# Fitting a helical minibinder to the loops and strands of YecD

A surface that mixes oily side chains with charges and exposed backbone poses an awkward chemical problem: a binder has to cover the nonpolar parts without stranding polar groups away from water. The site considered here, on the bacterial isochorismatase family protein YecD, was such a mixture, and the starting design was a 68-residue minibinder with four helices and a short tail.

Target sequence: MQSYKQSALVLIDMQRCMSQASSWPRNNPEAEDNMARLLTAWRANNQTVIHVRHLSSDPASGFRPGQSGAEFQARFYPLPHEHVADKHVTDAFSGSGLEAYLRSQSIRELVVAGVSTNYSVEATVRSAGCLGFITTVVSDACFTFARLDLNKKICSAEKIHLMSLSNLDGEYAQVLSTDAVLKS

Starting binder: SDFDDLSPEEKMAVQELAVKYGKNYDKLEKELSKAMSPEKTKKGMNAVKSGAVTRQLLKDAKSMQHLG

Backbone model:
């Protein structure tokens, strides 16, 4: 089976502080709409949806537990039966129970979307591939932010996004658009 | 304000470097000049010294974390 209908949807870190960070330059302004399209499709087919939540101990972080920034965004709020994996590092498989949950549900195929492409998405997709999951990362349903490189040159969000996905494609996962996923 | 004259990417660069170097203004200016023009570097330094950067960091409720 090569259709998305055999996979779990994994939404990475769609929490309120990522919306509140909108003052930072990002790519893929339609990423949330595409994530919602994926979410609607998985729910309509009664397929497994997993929500990854990042929790930070940094007192200045919007991901700090007990702050509104750590809450899921309203558009991506989990339904009661949908699984939540709490993580404290970029890799959603580390210390979250995610692998055990997936194995308990006999899930072998993952479709990954969320934020930030070069951090939690990348780390999680690398781990998924190394653990033997058949993994798709959805390029237009992920986004990231601009940052400085080690030489202090500004790197655009789109350049960072594309390079991160290029390093994943073919080695750890396949990279597909939302349209390609939903047509499969 | 000088901060408002910066592009979103330039604002991001000023914020990141200001957190890293603090009140070491000579180092901050040297590193900032790698990211932007001399004119924009001057505006960034003015924004740091005036407190505009600190106010923006508090408003964003974020540290140096670029988390996903």

All structures and effects described here came from calculation, with nothing measured by experiment. Each variant was built from, and compared with, the best design up to that point, called the reference.

In the starting model, binder helix 1 lay across target Pro25 and the stretch from Ala146 to Leu148. Helix 2 met the target strand carrying Lys152 and Ile154, while the tail reached toward target His54, Phe63 and Tyr119. Edits always refer to the binder.

## Helix 1 and the tip of the tail

The first variant combined Glu16Ala, Leu17Gln and Tyr21Asn in helix 1 with Ser63Tyr in helix 4, and predicted affinity decreased. Leu17 had rested against target Leu148 and Lys152, whereas the other edited residues had made marginal contact at most. The variant could not be placed reliably, so the cost of making Leu17 polar was only one possible explanation.

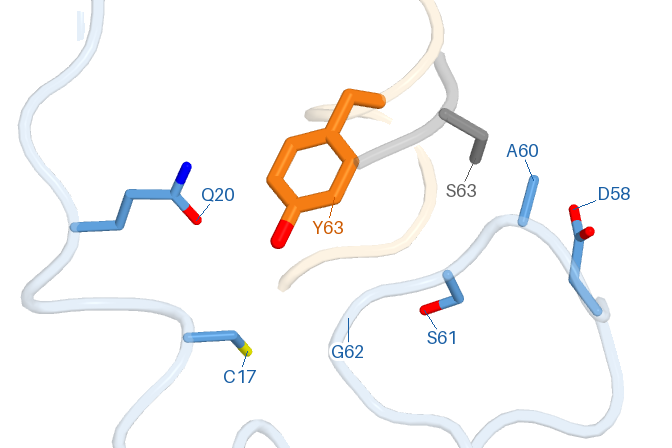
Ser63Tyr near target Asp58, Ala60 and Ser61, with the old side chain in gray, the new one in orange and target residues in blue. Each close-up shows one of several predicted models, with close polar atoms joined by dashes; only those that persist from model to model count as bonds in the text.

Glu16Met in helix 1, paired with Gly68His at the tail's tip, was strongly favored by the calculation. Glu16 had only grazed target Arg147 and Leu148; in a shifted pose, methionine lay against target Trp24. His68 traded glycine's backbone hydrogen bond to target Ser120 for packing against Tyr119. Binder Ala61 also reached Trp24, and binder His66 left Tyr119 to hydrogen-bond with target Asp58, although binder Asp60 lost its bond to target Ser23. Better coverage of the aromatic rings plausibly helped, but neither edit was tested alone. Both were carried forward in the new reference.

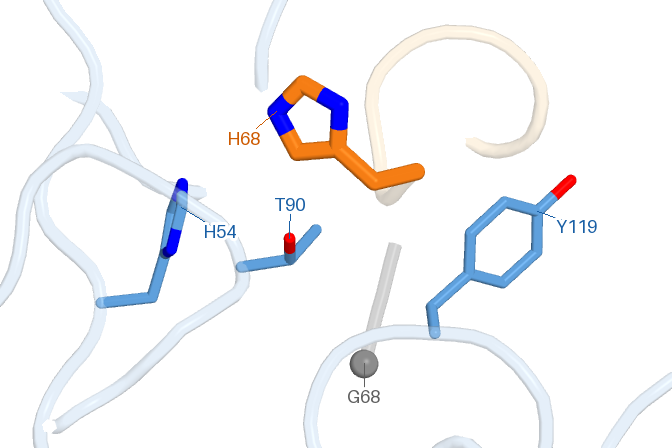
Gly68His among target His54, Thr90 and Tyr119, with the old binder laid onto the new pose.

With Val48Ile in helix 3 and Leu67Pro in the tail, predicted affinity was much lower. Position 48 had no lasting target contact in either form. Leu67 had touched target Met18 and Phe63, while proline sat against Tyr119, and neighboring binder His66 lost its hold on target Asp58 and Ala60. Proline restricts the backbone and may have redirected the tail without adequate compensation here.

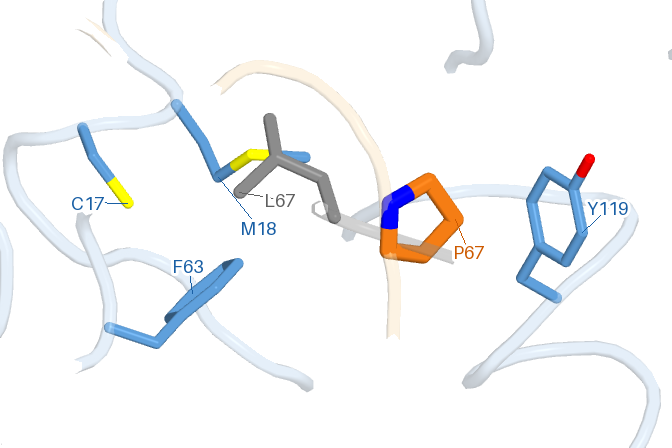
Leu67Pro with target Met18, Phe63 and Tyr119.

The calculation strongly disfavored Gln15Met in helix 1 together with Gly44Ala in helix 3. Position 15 touched target Trp24 before and after, and position 44 had no steady contact, so the local contacts explained little. The pose moved, however: binder Ala61 lost target Trp24, Met64 lost target Phe145, and His66 lost its bond to target Asp58, although Asp60 regained target Ser23.

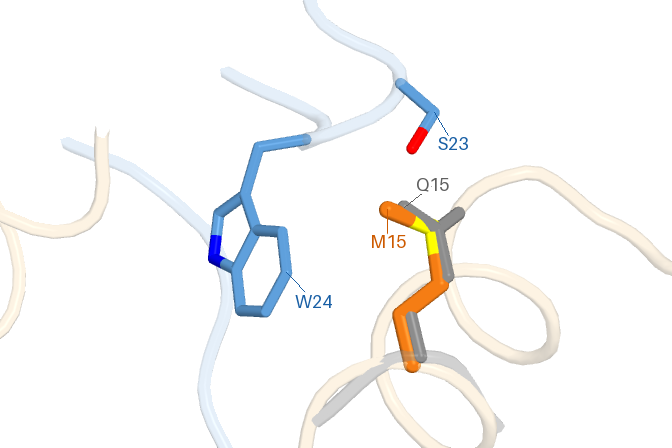
Gln15Met beside target Ser23 and Trp24.

## The surface around target Leu148 and Ile154

Two helix 1 edits, Glu9Asp and Ala13Ile, brought a large decrease in predicted affinity. Glu9 had spanned target Pro25 and Ile154, and Ala13 had nestled against Leu148 and Ile154. No dependable pose emerged. Aspartate may have been too short, or branched isoleucine too bulky for a space that suited a methyl group.

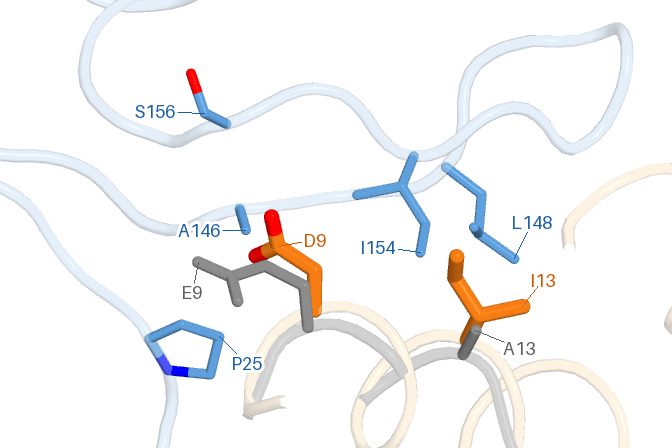
Glu9Asp and Ala13Ile, overlaid on the reference pose, with target Pro25, Leu148 and Ile154.

Met16Ala and Leu17Pro in helix 1, joined by Glu31Ile and Ala35Gly in helix 2, were heavily disfavored by the calculation. The edits removed side chains that had covered target Trp24, Leu148 and Ile154, along with the salt bridge from binder Glu31 to target Lys152. Proline and glycine also tend to destabilize helices, so the binder's uncertain placement had several possible causes.

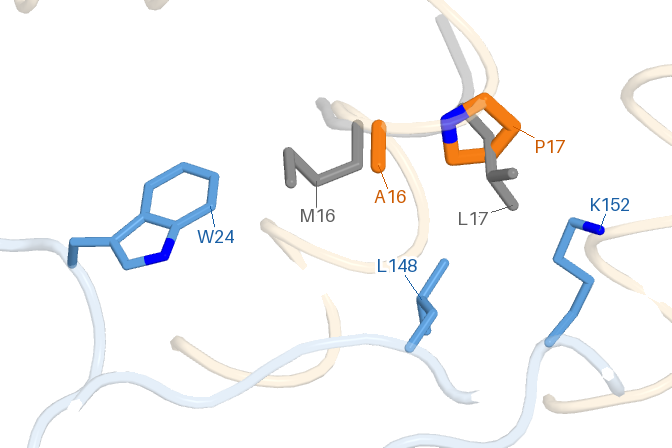
Met16Ala and Leu17Pro, overlaid on the reference pose, with target Trp24, Leu148 and Lys152.

Another variant carried Met16Tyr, Gly44Ala, His66Leu and His68Gly, and its predicted affinity was far lower. In an altered pose, Tyr16 met target Leu148 instead of Trp24, which also lost binder Gln15 and Ala61. Leu66 exchanged histidine's hydrogen bond to target Asp58 for contact with Met18 and Phe63, Gly68 only brushed target Tyr119, and position 44 stayed out of the interface. The new nonpolar contacts apparently did not repay what was given up.

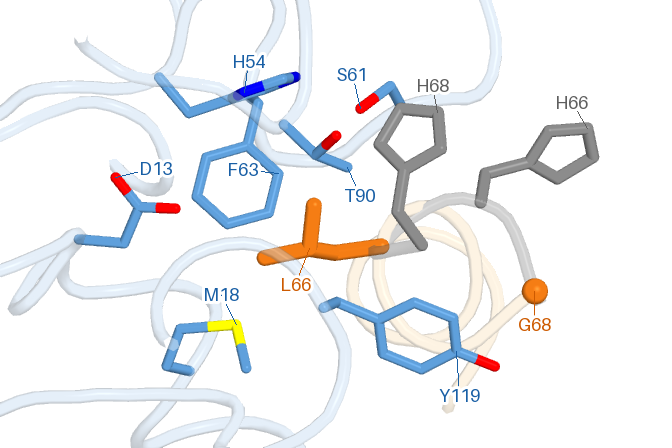
His66Leu and His68Gly with target Met18, His54, Phe63 and Tyr119.

For Lys20Ile in helix 1 with Glu31Asp, Lys34Leu and Ala35Met in helix 2, predicted affinity decreased sharply. Binder Lys20 had sat near the like charge of target Lys152, so removing it might have relieved repulsion. But Glu31 had paired with that lysine, Lys34 had leaned on it while making a backbone hydrogen bond to target Lys153, and Ala35 had fitted against target Ile154. Without a trustworthy pose, a shortened salt-bridge partner and crowding at position 35 remained conjectures.

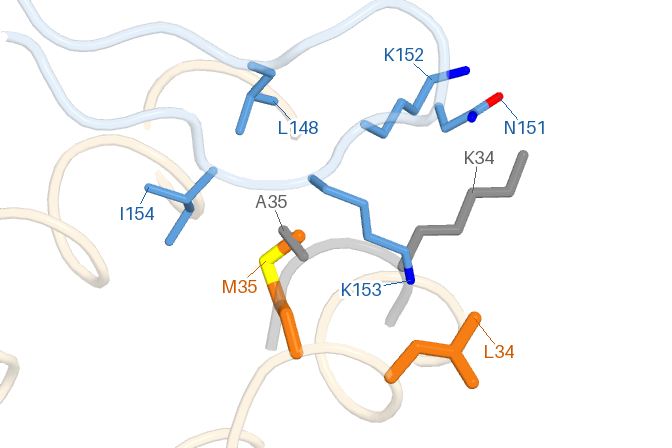
Ala35Met and Lys34Leu beside target Lys152, Lys153 and Ile154.

## Target Trp24, Pro25 and the neighboring loops

Met12Trp in helix 1 came with the tail edits His66Pro, Leu67Phe and His68Gly, a combination the calculation strongly disfavored. Met12 had been central, touching target Trp24, Pro25 and Ala146 through Leu148, while the tail had engaged target Asp58, Phe63 and Tyr119. The model found no convincing arrangement, perhaps because both regions were disturbed together.

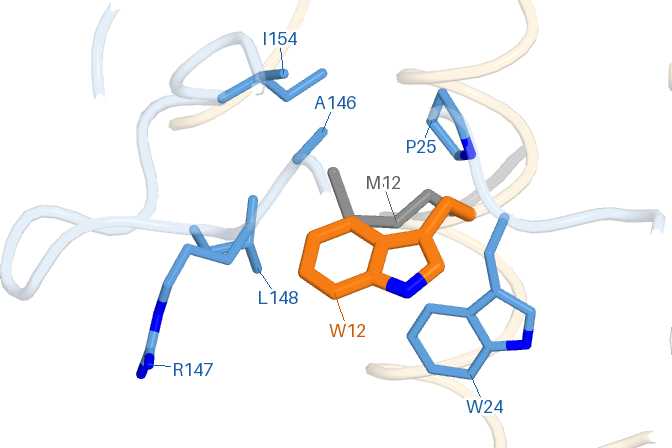
Met12Trp among target Trp24, Pro25, Ala146, Arg147 and Leu148.

Combining Met12Gln, Gln15Ile, Tyr21Glu and His66Ala left predicted affinity much lower, with the pose unresolved. Glutamine resembles methionine in length, but its amide would probably be costly to bury between target Trp24 and Leu148. Ala66 also lacked a side chain able to bond with target Asp58. The changes at Gln15, formerly on Trp24, and Tyr21, at the fringe of target Lys152, could not be judged separately.

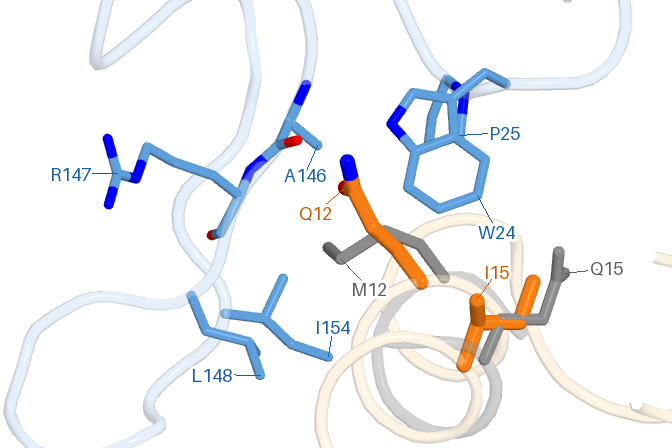
Met12Gln and Gln15Ile, overlaid on the reference pose, with target Trp24, Pro25 and Leu148.

Glu9Leu, Lys34Arg, Ala35Thr and Met64Lys were also strongly disfavored by the calculation. In helix 4, Met64 had lain against target Trp24 and Phe145, where lysine's charge might have been hard to bury. The other edits altered residues facing the target strand from Lys152 to Ile154. The new contacts were too uncertain to read.

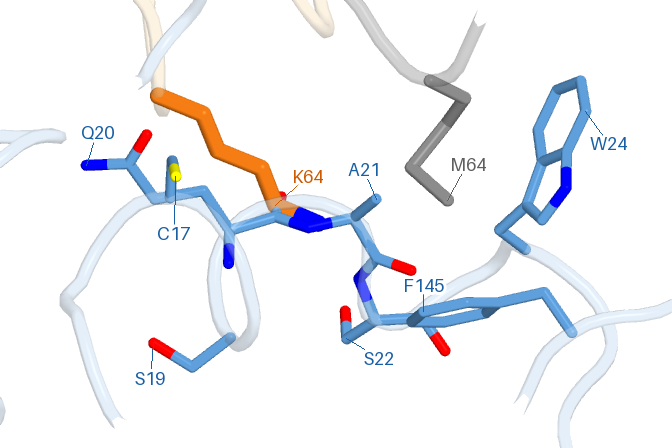
Met64Lys, overlaid on the reference pose, near target Trp24 and Phe145.

## The tail near target Phe63

A variant with Glu9Asp, Glu10Gln and Tyr21Phe in helix 1, plus Leu67Lys, had far lower predicted affinity and no well-defined pose. Glu10 and Tyr21 had scarcely reached the target. Likelier causes were shortening Glu9 beside target Pro25 and Ile154, or putting a charge where Leu67 had met the nonpolar target residues Met18 and Phe63.

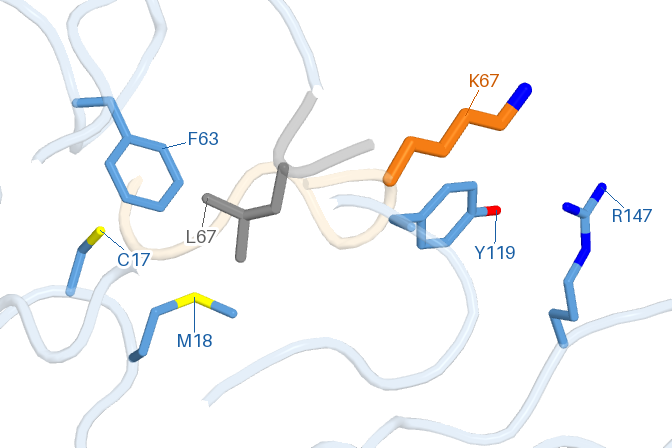
Leu67Lys with target Met18, Phe63, Tyr119 and Arg147.

When Gln15Met and Leu67Pro were combined with Glu39Asp in helix 3 and Lys59Leu in helix 4, predicted affinity increased. Met15 kept the contact with target Trp24, and positions 39 and 59 had no steady partner before or after. Pro67 gave up leucine's packing for a backbone hydrogen bond to target Ser61. Binder His66 let go of target Asp58 and Ala60, but His68 gained packing against target His54 and backbone hydrogen bonds to His54 and Ser56.

All four edits entered the reference. Gln15Met and Leu67Pro had each appeared in a strongly disfavored variant, so the accompanying edits evidently mattered. The reseated tail was a plausible source of the gain, though no single edit could claim it.

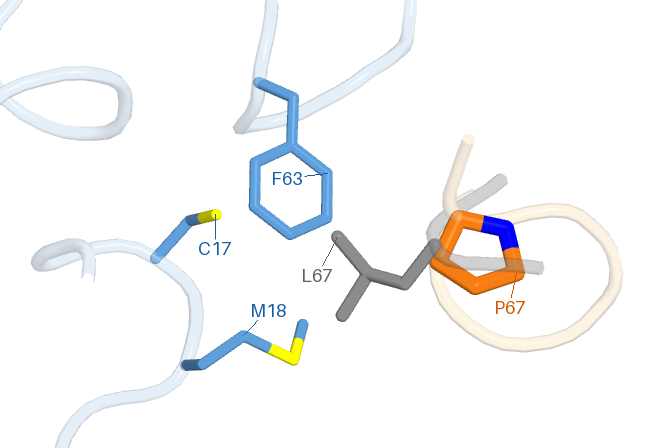
Leu67Pro beside target Cys17, Met18 and Phe63.

## The surroundings of binder Met12 and His68

Against this reference, Glu9Leu with Met12Val caused a steep decrease in predicted affinity. Leu9 retained target Pro25 and Ile154, but the shorter Val12 no longer reached target Leu148. Although binder Met16 picked up target Arg147, helix 2 lost its backbone bond to target Lys153 and its packing against Ile154. A small change in helix 1 thus seemed to loosen the adjacent helix.

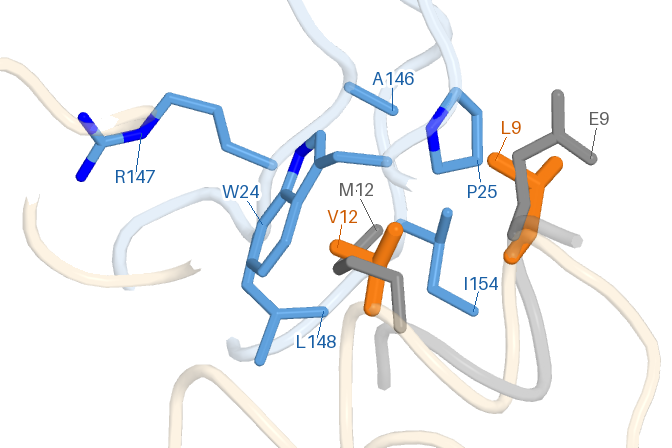
Met12Val and Glu9Leu with target Pro25, Leu148 and Ile154.

Met12Trp, Met15Leu and Tyr21Ile, together with Ala61Val in helix 4, were disfavored by a wide margin in the calculation. Tryptophan kept the partners of Met12, but positions 15, 16 and 61 all came off target Trp24, and binder Ala13 lost target Leu148. Ile21 made no stable contact. Binder His66 regained its bond to target Asp58 and Pro67 reached target Tyr119, which apparently did not offset the lost packing.

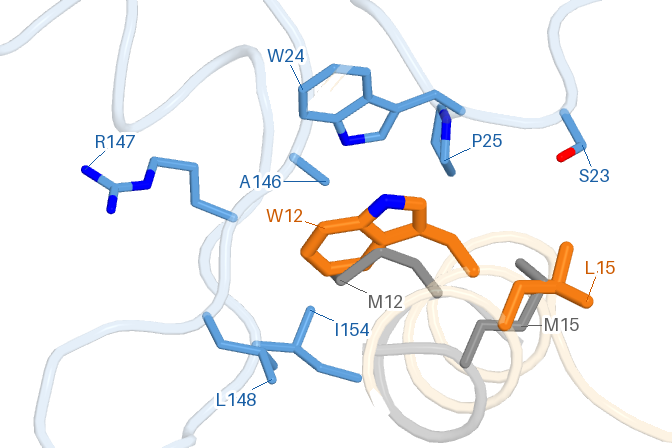
Met12Trp and Met15Leu with target Ser23, Trp24, Pro25 and Leu148.

Predicted affinity for the variant bearing Glu10Arg, Met12Val, Lys20Arg and His68Leu was much lower. The arginines changed little: position 10 still skimmed target Ile154, and position 20 still held a positive charge near target Lys152. Val12 lost target Ala146 through Leu148, and binder Ala35 again left Ile154. Leu68 preserved packing against target His54, Phe63 and Thr90 and added a backbone bond to Ser61, but lost Tyr119 and the hydrogen bonds to His54 and Ser120. Leucine seemed to reproduce only part of what histidine offered.

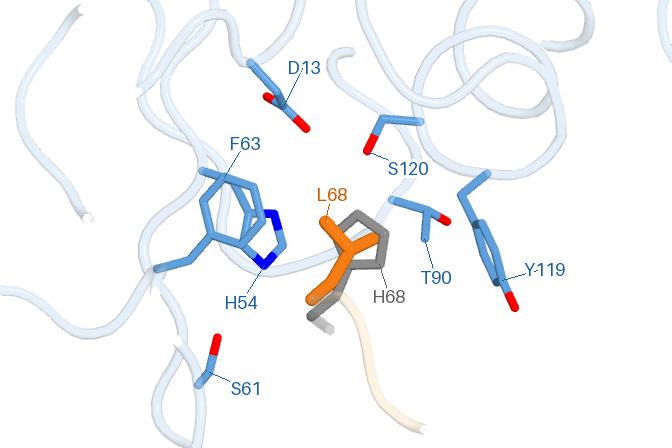
His68Leu among target His54, Phe63, Thr90, Tyr119 and Ser120.

Met15Lys, Met16His, Ser63Tyr and His68Gly together greatly decreased predicted affinity, and no reliable complex was obtained. Both methionines had covered target Trp24 and were replaced by more polar residues, while glycine removed the ring lodged among target His54, Phe63 and Tyr119. Either change could have mattered, as could added bulk at Ser63, which had only skirted the target loop around Ser61.

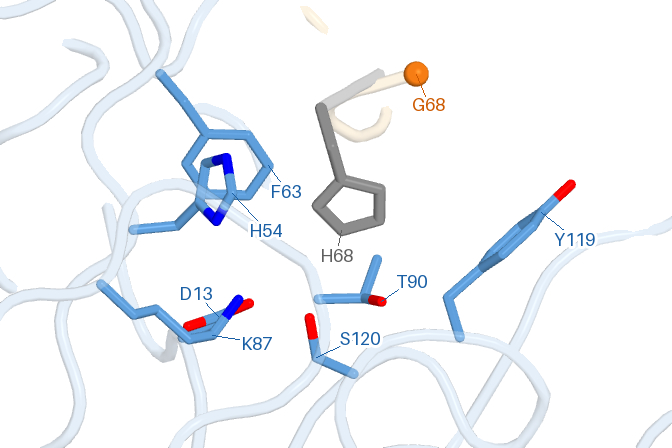
His68Gly, overlaid on the reference pose, with target His54, Phe63, Tyr119 and Ser120.

## The whole interface

The best design carried Gln15Met, Glu16Met, Glu39Asp, Lys59Leu, Leu67Pro and Gly68His. Its predicted affinity was far higher than that of the start, and its interface was modelled with confidence.

Final binder: SDFDDLSPEEKMAVMMLAVKYGKNYDKLEKELSKAMSPDKTKKGMNAVKSGAVTRQLLLDAKSMQHPH

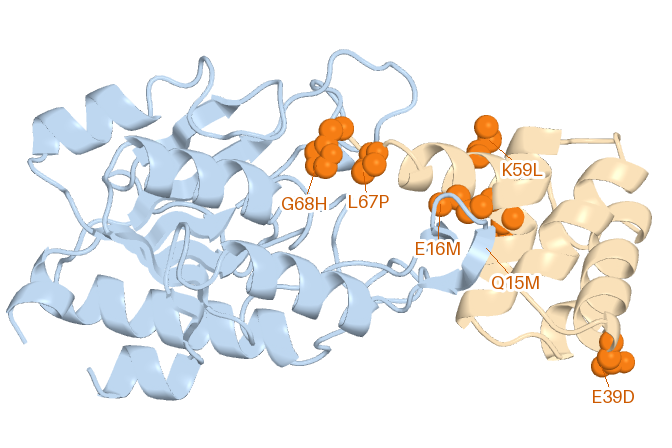
The final complex, with the target in pale blue, the binder in pale orange and side chains that differ from the start as orange spheres.

Because edits always came in groups, the preferences at individual positions were inferences. The predictions favored a nonpolar cover for target Trp24, built from binder Met12, Met15, Met16, Ala61 and Met64, with the long, flexible Met12 also reaching target Leu148. Along the target strands, they favored small alanines at binder positions 13 and 35, leucine at 17, Glu9 against target Ile154, and Glu31 paired with target Lys152 beside binder Lys34. In the tail, they favored histidine at 68, able both to pack among aromatic rings and to hydrogen-bond. Proline at 67 was favored only in the variant where His68 also gained backbone bonds to target His54 and Ser56.

The changes to avoid, as far as the predictions went, were replacing Met12, enlarging Ala13 or Ala35, disturbing the salt bridge, putting charged or polar groups on the nonpolar contacts, and removing the histidine from the tip of the tail.